# Mutations in a nanobody designed against an (S)-ureidoglycine aminohydrolase cupin domain-containing protein

Target sequence: MVKFDKKKPTQEELTKLGVKEWGTWTKEVSEFPWEYDSKETFYVLEGEAEIASEGETISFGPGDLVTCYSGLKCTWNVKKPIKKHYRFGD

Starting nanobody, numbered sequentially like the target: EVQLVESGGGLVQPGGSLRLSCAASGFTIRTYVIAWFRQAPGKEREGVSGITILLGDIYYADSVKGRFTISSDNAKNTVYLQMNSLRPEDTAVYYCARLRGLASQDLRVVDVKYWGKGTLVTVSS

The two are predicted to dock like this:
């Protein structure tokens, strides 16, 4: 049902989540398909990208905390080279 | 059932070469991040190299760059690690792993979803 969502977290929320201890991922401008087999939560530090699935699109950039749920089949479109902290939960 | 089976380990002299294979079953490797980790005696398991096969993205730890090459063969559902110019400090049990999502760039143990059982590589005179 819910495929992805995003929010602008406060610094207090980021600290409670421990975002600085998460993994780090970067990607150049590109477009690629992906399918999630685990929930990913990521916080964008730099860049700009979109994720599209079944006619819905979410756009995100610096300061966005994004969740992609397990089972999501999507297309990533990296518009500006992106840098994010990420973790997989569950 | 997902399985990863490593082979190709053995005893080799410094400067020698070995090729490790990771045969996957229960899933198709093309759409996953497959990585090699290693654990030397008395040390924690560390990432060596990873490949995001669909995207063609490849990562190497600094300690192995220029000496190790990761590759894949989708038809055989197998990932390889070609290890050249081996050194005594490369001695370890080498593990194949399937990572969660796109966790290919820092190869953290916490991002591993499935482990193989490992193959021993010993580099000694």
């Amino acid at each position: 049902m819910v495929k992805f969502d995003k929010k602008k977290p406060t610094q207090e929320e980021l600290t409670k989540l421990g975002v600085k201890e998460w993994g780090t991922w970067t990607k150049e401008v590109s477009e690629f398909p992906w399918e999630y087999d685990s929930k990913e939560t990521f916080y964008v530090l730099e860049g700009e990208a979109e994720i599209a699935s079944e006619g819905e699109t979410i756009s995100f950039g610096p300061g966005d905390l994004v969740t992609c749920y397990s089972g999501l089949k999507c297309t990533w479109n990296v518009k500006k080279p992106i840098k994010k902290h990420y973790r997989f939960g569950d | 059932e997902v399985q990863l089976v490593e082979s190709g380990g053995g005893l080799v002299q410094p400067g020698g070469s070995l090729r490790l294979s990771c045969a996957a079953s229960g899933f198709t490797i093309r759409t996953y991040v497959i990585a090699w980790f290693r654990q030397a005696p008395g040390k924690e398991r560390e990432g060596v190299s990873g490949i995001t096969i669909l995207l063609g993205d490849i990562y190497y730890a600094d300690s192995v760059k220029g000496r190790f090459t990761i590759s894949s063969d989708n038809a055989k559902n197998t990932v390889y690690l070609q290890m050249n110019s081996l050194r005594p400090e490369d001695t370890a049990v080498y593990y194949c792993a399937r990572l969660r999502g796109l966790a290919s760039q820092d190869l953290r143990v916490v991002d591993v979803k499935y482990w193989g059982k490992g193959t021993l590589v010993t580099v000694s005179s």

All structures and effects on binding are computed, and none has been measured.

## Step 1

D106->N/D111->S/K113->E alters the binder's CDR3, where D106 hydrogen-bonds to the target's T24 backbone and Y86, D111 to target Y86, and K113 forms a salt bridge and backbone hydrogen bond with target D37. The predicted verdict is a severely impaired binder. No reliable pose emerges. Glutamate probably repels D37, although the other mutations may contribute.

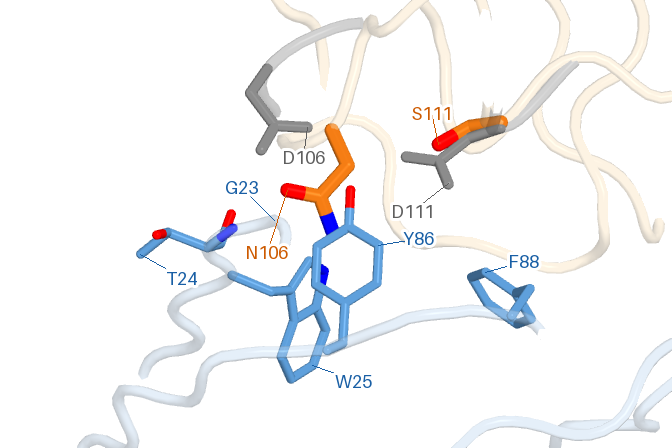
D106->N/D111->S overlaid on the earlier pose near target T24, Y86 and F88, with old side chains gray, new ones orange and target residues blue. Each close-up shows one of several predicted models, with close polar atoms joined by dashes; the text goes by what most predictions agree on, which may be fewer bonds.

## Step 2

D111->Q/K113->T again replaces the binder's partners for target Y86 and D37. Predicted binding trails far behind that of the best design so far, still the starting sequence. This variant also cannot be placed with confidence. Threonine is neutral, so losing the salt bridge may be costly even without repulsion.

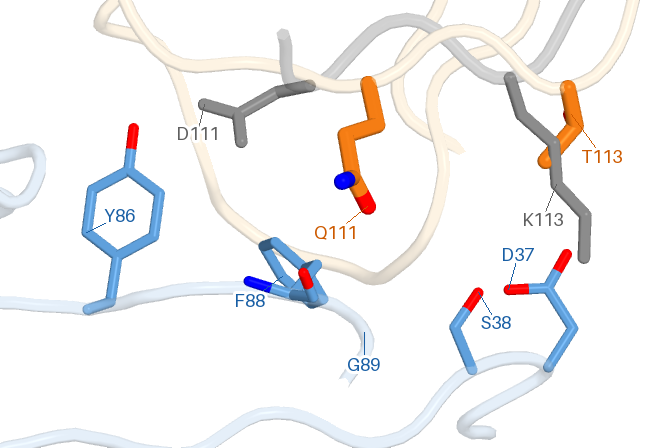
D111->Q/K113->T near target D37, S38, Y86 and F88.

## Step 3

In L54->W/L102->I/K113->R, binder L54 (CDR2) skims target P33 and W34, L102 (CDR3) rests against target W25, F32 and W34, and K113 pairs with target D37. Modelled binding is much weaker than that of the best design so far. Tryptophan lies against P33 and isoleucine preserves leucine's contacts, but arginine loses the salt bridge, suggesting that positive charge alone is insufficient.

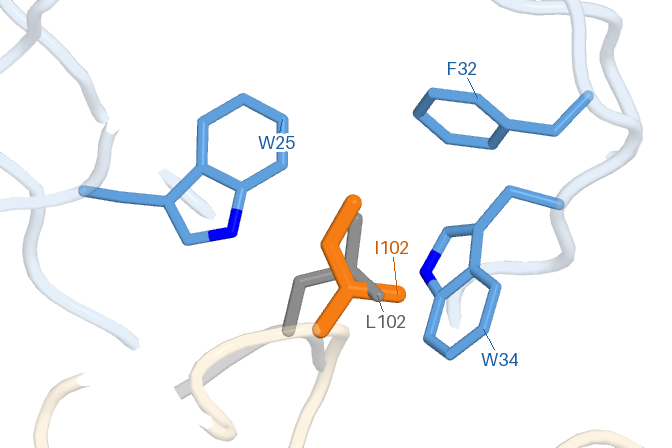
L102->I beside target W25, F32 and W34.

## Step 4

L102->W/Q105->H changes the binder leucine among the target's aromatic rings and the CDR3 glutamine that touches target W25 and hydrogen-bonds to T26. Judged against the best design so far, the predicted hold is looser. Tryptophan reaches further, including to target E40 and W76, but the backbone bond to W25 disappears and histidine only brushes T26. The extra burial apparently cannot repay these losses.

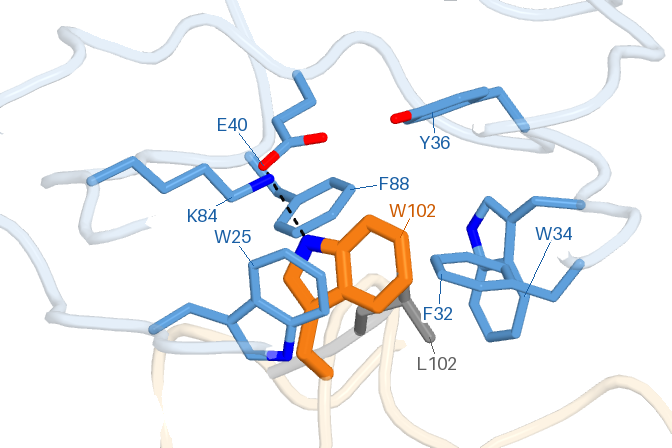
L102->W among target W25, F32, W34 and E40.

## Step 5

L102->Y/Q105->M/D111->Y replaces binder residues that contact the target's aromatic cluster, T26 and Y86, respectively. The model's verdict is a greatly impaired binder. No dependable pose is found, leaving the cause uncertain. Methionine cannot reproduce glutamine's hydrogen bonds, and the tyrosines may crowd the interface.

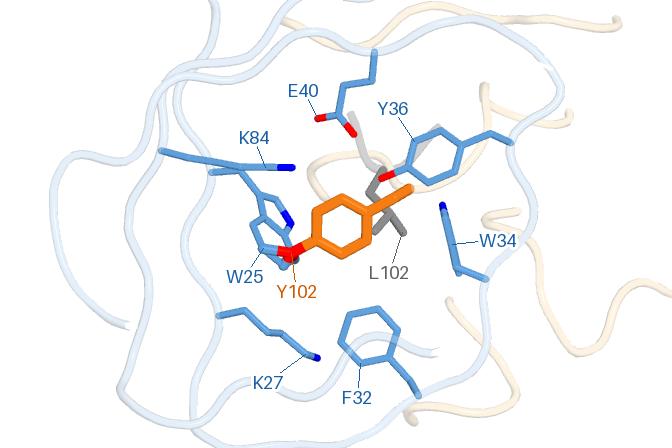
L102->Y near target W25, F32 and W34.

## Step 6

Y32->F/R100->I affects binder Y32 (CDR1), which grazes target W34 and D37, and R100 (CDR3), which hydrogen-bonds to target S38 and lies along F88. Computed binding falls well short of the best design so far. The pose is unresolved. Both mutations remove polar groups near the target's D37–S38 loop, which may be unfavorable.

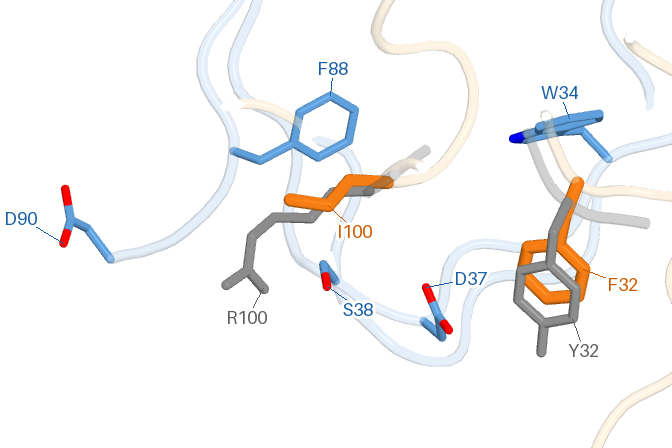
Y32->F/R100->I near target W34, D37, S38 and F88.

## Step 7

R100->L/S104->P replaces the binder arginine at target S38 and F88 and a CDR3 serine lightly touching target W25. Binding is predicted to be far weaker than for the best design so far. Leucine keeps the packing without the hydrogen bond, while proline makes no stable contact. Binder Q105 and D106 also lose interactions, perhaps because proline distorts the loop.

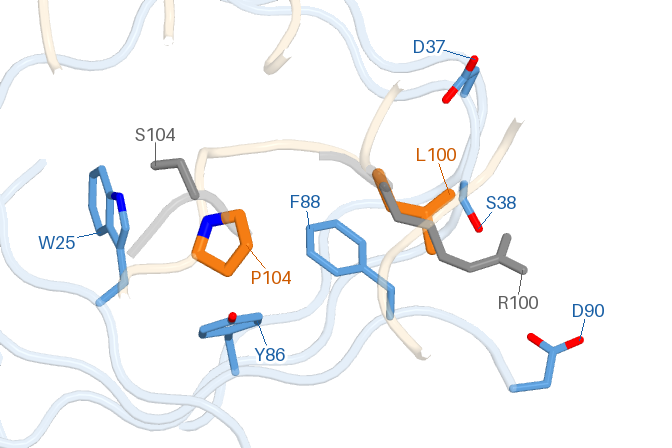
R100->L/S104->P near target W25, S38 and F88.

## Step 8

I29->N/L102->Q changes binder I29 (CDR1), which has no persistent target contact, and L102, which meets target W25, F32 and W34. The predicted hold is firmer than that of the best design so far, and both mutations are carried forward.

Asparagine lightly touches target E35 and D37, a polar setting that plausibly suits an amide. Glutamine retains the aromatic contacts and backbone bond to W25, perhaps because it is flexible and slender. Binder T31, D111 and K113 gain packing, but neither mutation can be credited alone.

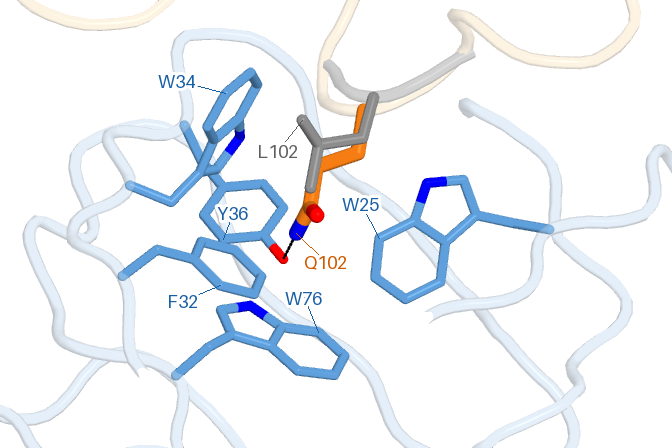
L102->Q among target W25, F32 and W34.

## Step 9

In N29->H/Y32->E/D106->Q, binder N29 brushes target E35 and D37, Y32 brushes target W34, and D106 hydrogen-bonds to target T24 and Y86. The computed verdict is an impaired binder. Histidine settles against E35 and glutamate still grazes W34, but glutamine loses the hydrogen bonds, possibly through its extra length. Binder Q105 also loses a bond to target T26.

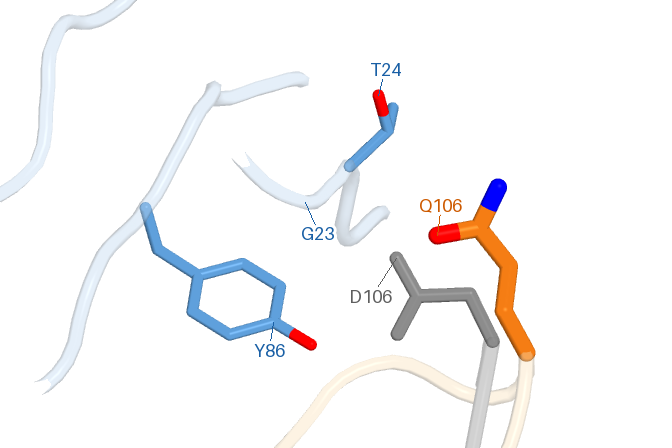
D106->Q near target G23, T24 and Y86.

## Step 10

T31->I/R100->K replaces a binder CDR1 threonine resting on target W34 and the arginine at target S38 and F88. Predicted binding surpasses that of the best design so far, and both mutations are kept.

Isoleucine covers target P33 as well as W34, a nonpolar surface that probably favors it over threonine. Lysine preserves the charge and packing without the S38 hydrogen bond, so that bond appears dispensable. Binder R30 gains a backbone hydrogen bond to target E35.

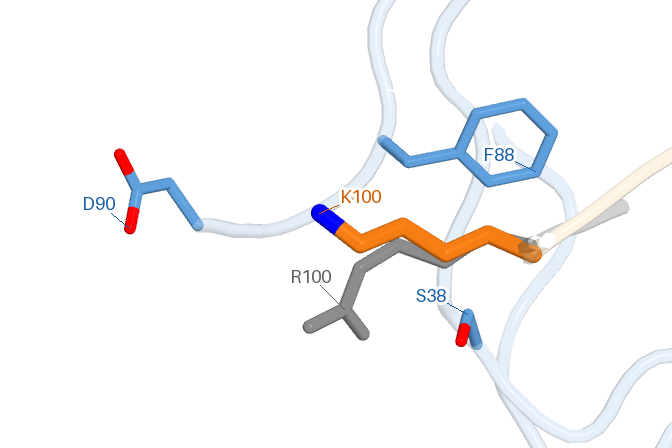
R100->K beside target S38, F88 and D90.

## Step 11

In T52->V/S104->T/D106->N, binder T52 (CDR2) skims target W34, S104 now hydrogen-bonds to target Y86, and D106 no longer makes a lasting contact. Modelled binding is stronger than that of the best design so far, and all three mutations are adopted.

Valine exchanges a hydroxyl for a methyl and sits against W34. Threonine makes no steady contact, but asparagine restores hydrogen bonds to the target's T24 backbone and Y86, and binder A103 packs against Y86 and F88. These gains presumably outweigh the contacts lost nearby. D106->N also appeared in step 1, whose loss therefore more likely reflects the accompanying mutations.

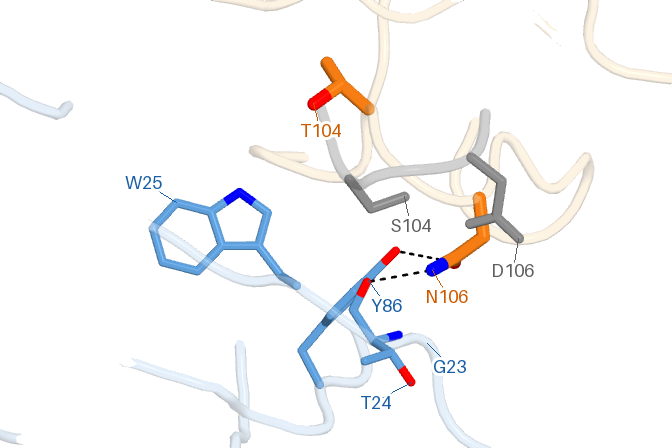
S104->T/D106->N near target T24, W25 and Y86.

## Step 12

K100->I/K113->H replaces binder K100, lying against target S38 and F88, and K113, bonded to target D37 and S38. Relative to the best design so far, the expected hold is much looser. Isoleucine retains only F88, and histidine makes no salt bridge. Shorter, largely uncharged side chains probably suit this acidic edge poorly.

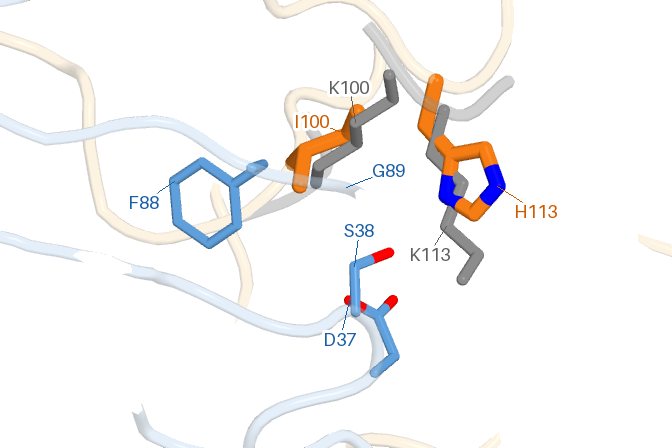
K100->I/K113->H near target D37, S38 and F88.

## Step 13

In V33->I/D111->A/K113->R, binder V33 (CDR1) grazes target W34, D111 now leans on target F88, and K113 engages target D37 and S38. The predicted verdict is a heavily impaired binder. Isoleucine gains W34 packing, but alanine scarcely reaches F88. Arginine keeps the salt bridge this time yet lacks lysine's hydrogen bonds, again suggesting that geometry matters alongside charge.

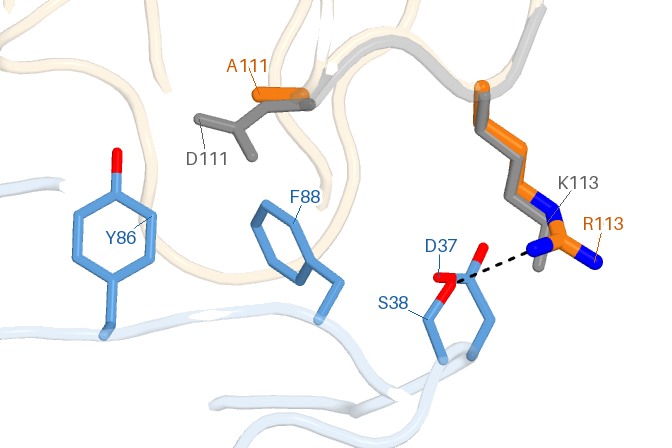
D111->A/K113->R near target D37, S38 and F88.

## Step 14

I31->Y/Q105->V changes the binder isoleucine over target P33 and W34 and the glutamine at target W25 and T26. Computed binding lags far behind the best design so far. Tyrosine extends to target E35, whereas valine loses steady contact and binder A103 leaves target Y86 and F88. Loss of the T26 hydrogen bonds is a likely contributor.

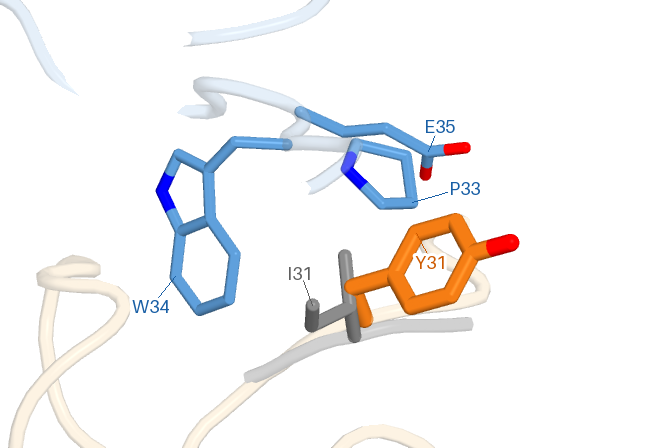
I31->Y beside target P33, W34 and E35.

## Step 15

D57->A/N106->H removes the binder's CDR2 salt bridge to target K27 and the asparagine bonded to target T24 and Y86. Predicted binding is much weaker than that of the best design so far. Neither replacement maintains contact. Alanine has no charge to offer, and histidine's ring may not fit where the small amide does.

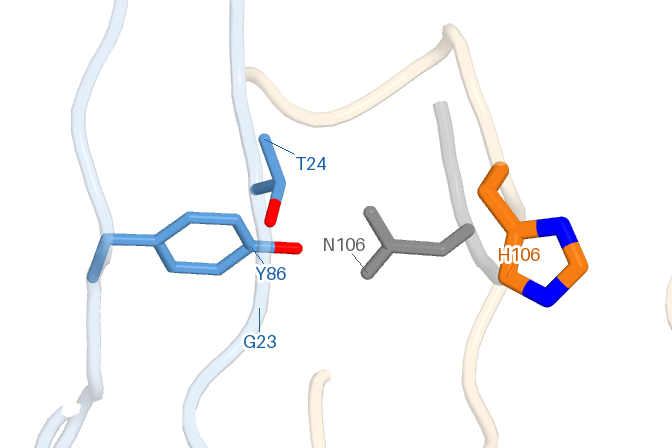
N106->H near target G23, T24 and Y86.

## Step 16

R98->G/N106->V replaces a binder CDR3 arginine salt-bridged to target D37 and the same asparagine. Compared with the best design so far, the modelled hold is far looser. Glycine makes no stable contact, and valine only skims target T24 and Y86. Neither side chain can supply the polar interactions, which probably explains the loss.

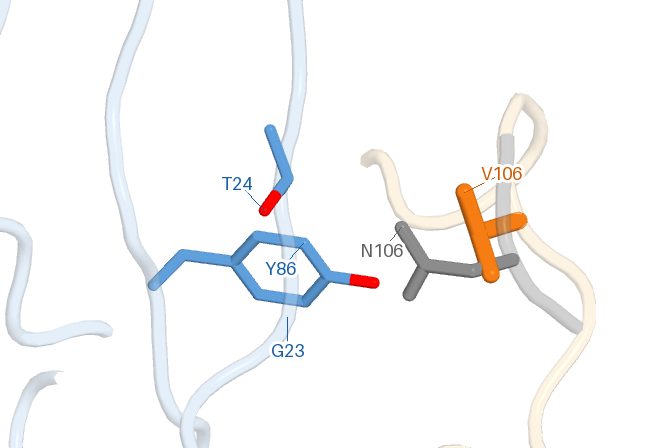
N106->V near target G23, T24 and Y86.

## Step 17

In K100->W/Q102->I/R108->Q, binder K100 meets target S38 and F88, Q102 meets target W25 and W34, and R108 (CDR3) lightly touches target E21–G23 and Y86. The computed verdict is a badly impaired binder. Tryptophan and isoleucine maintain packing, while Q108 loses contact and binder Q105 and K113 shed hydrogen bonds. Removing two positive charges near acidic target residues may also contribute.

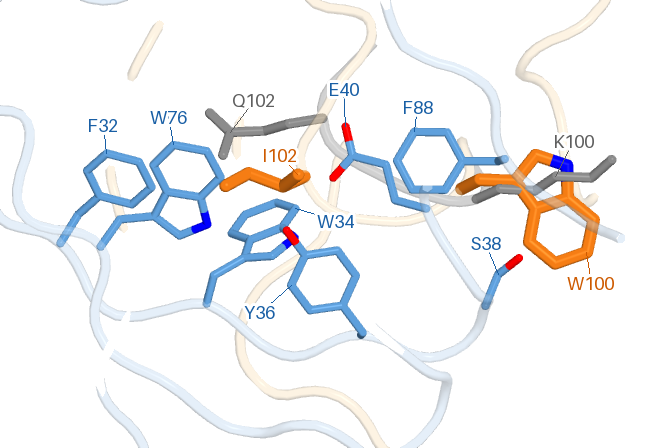
K100->W/Q102->I near target F32, W34, S38 and F88.

## Step 18

R98->S/D111->N changes the binder arginine paired with target D37 and the aspartate against target F88. Predicted binding falls far below that of the best design so far. Serine makes no lasting contact, and asparagine only grazes target Y86 and F88. As in step 16, the missing salt bridge is a plausible cause, though it is not isolated.

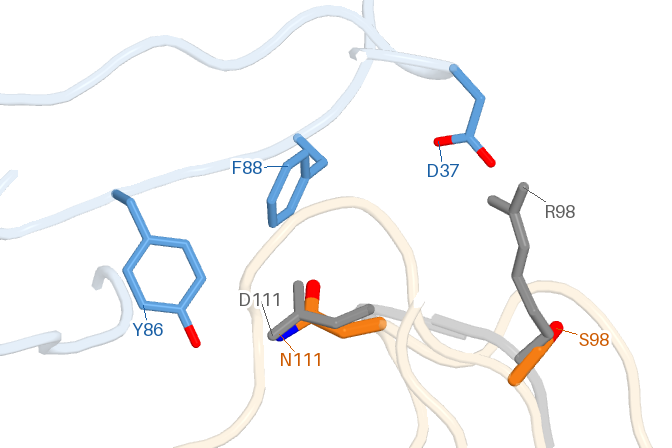
R98->S/D111->N near target D37, Y86 and F88.

## Final design and target preferences

The best design overall comes from step 11 and carries I29->N/T31->I/T52->V/R100->K/L102->Q/S104->T/D106->N. Its interface is modelled with confidence, and it is predicted to bind far better than the starting nanobody.

Final sequence: EVQLVESGGGLVQPGGSLRLSCAASGFTNRIYVIAWFRQAPGKEREGVSGIVILLGDIYYADSVKGRFTISSDNAKNTVYLQMNSLRPEDTAVYYCARLKGQATQNLRVVDVKYWGKGTLVTVSS

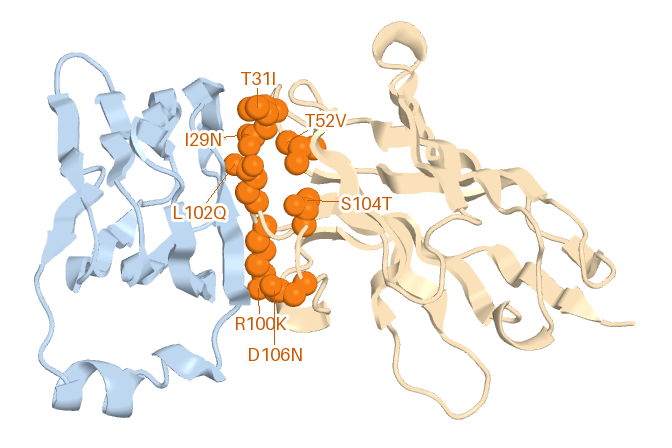
The final complex, with the target pale blue, the binder pale orange and side chains that differ from the start as orange spheres.

Mutations were always combined, so preferences at single positions remain inferences. The predictions favor binder R98 and K113 against target D37, binder K100 along target S38 and F88, and binder D57 opposite target K27. Along the target's T24–T26 strand, they favor hydrogen-bonding amides: binder Q105 for T26, and N106 for the T24 backbone and Y86.

The target's exposed rings appear to suit modest side chains. Binder I31, V52 and L55 cover target P33, W34 and F32, binder Q102 lies against target W25 and W34, and binder A103 and D111 meet target F88. Binder N29 adds a polar contact with the target's E35 backbone.

The predictions disfavor variants with aromatic residues at binder positions 31 or 102, hydrophobic residues at 100, proline at 104, or larger or nonpolar residues at 106. They also disfavor every tested variant that replaces binder D57, R98, Q105, D111 or K113, even where arginine preserves the charge of K113.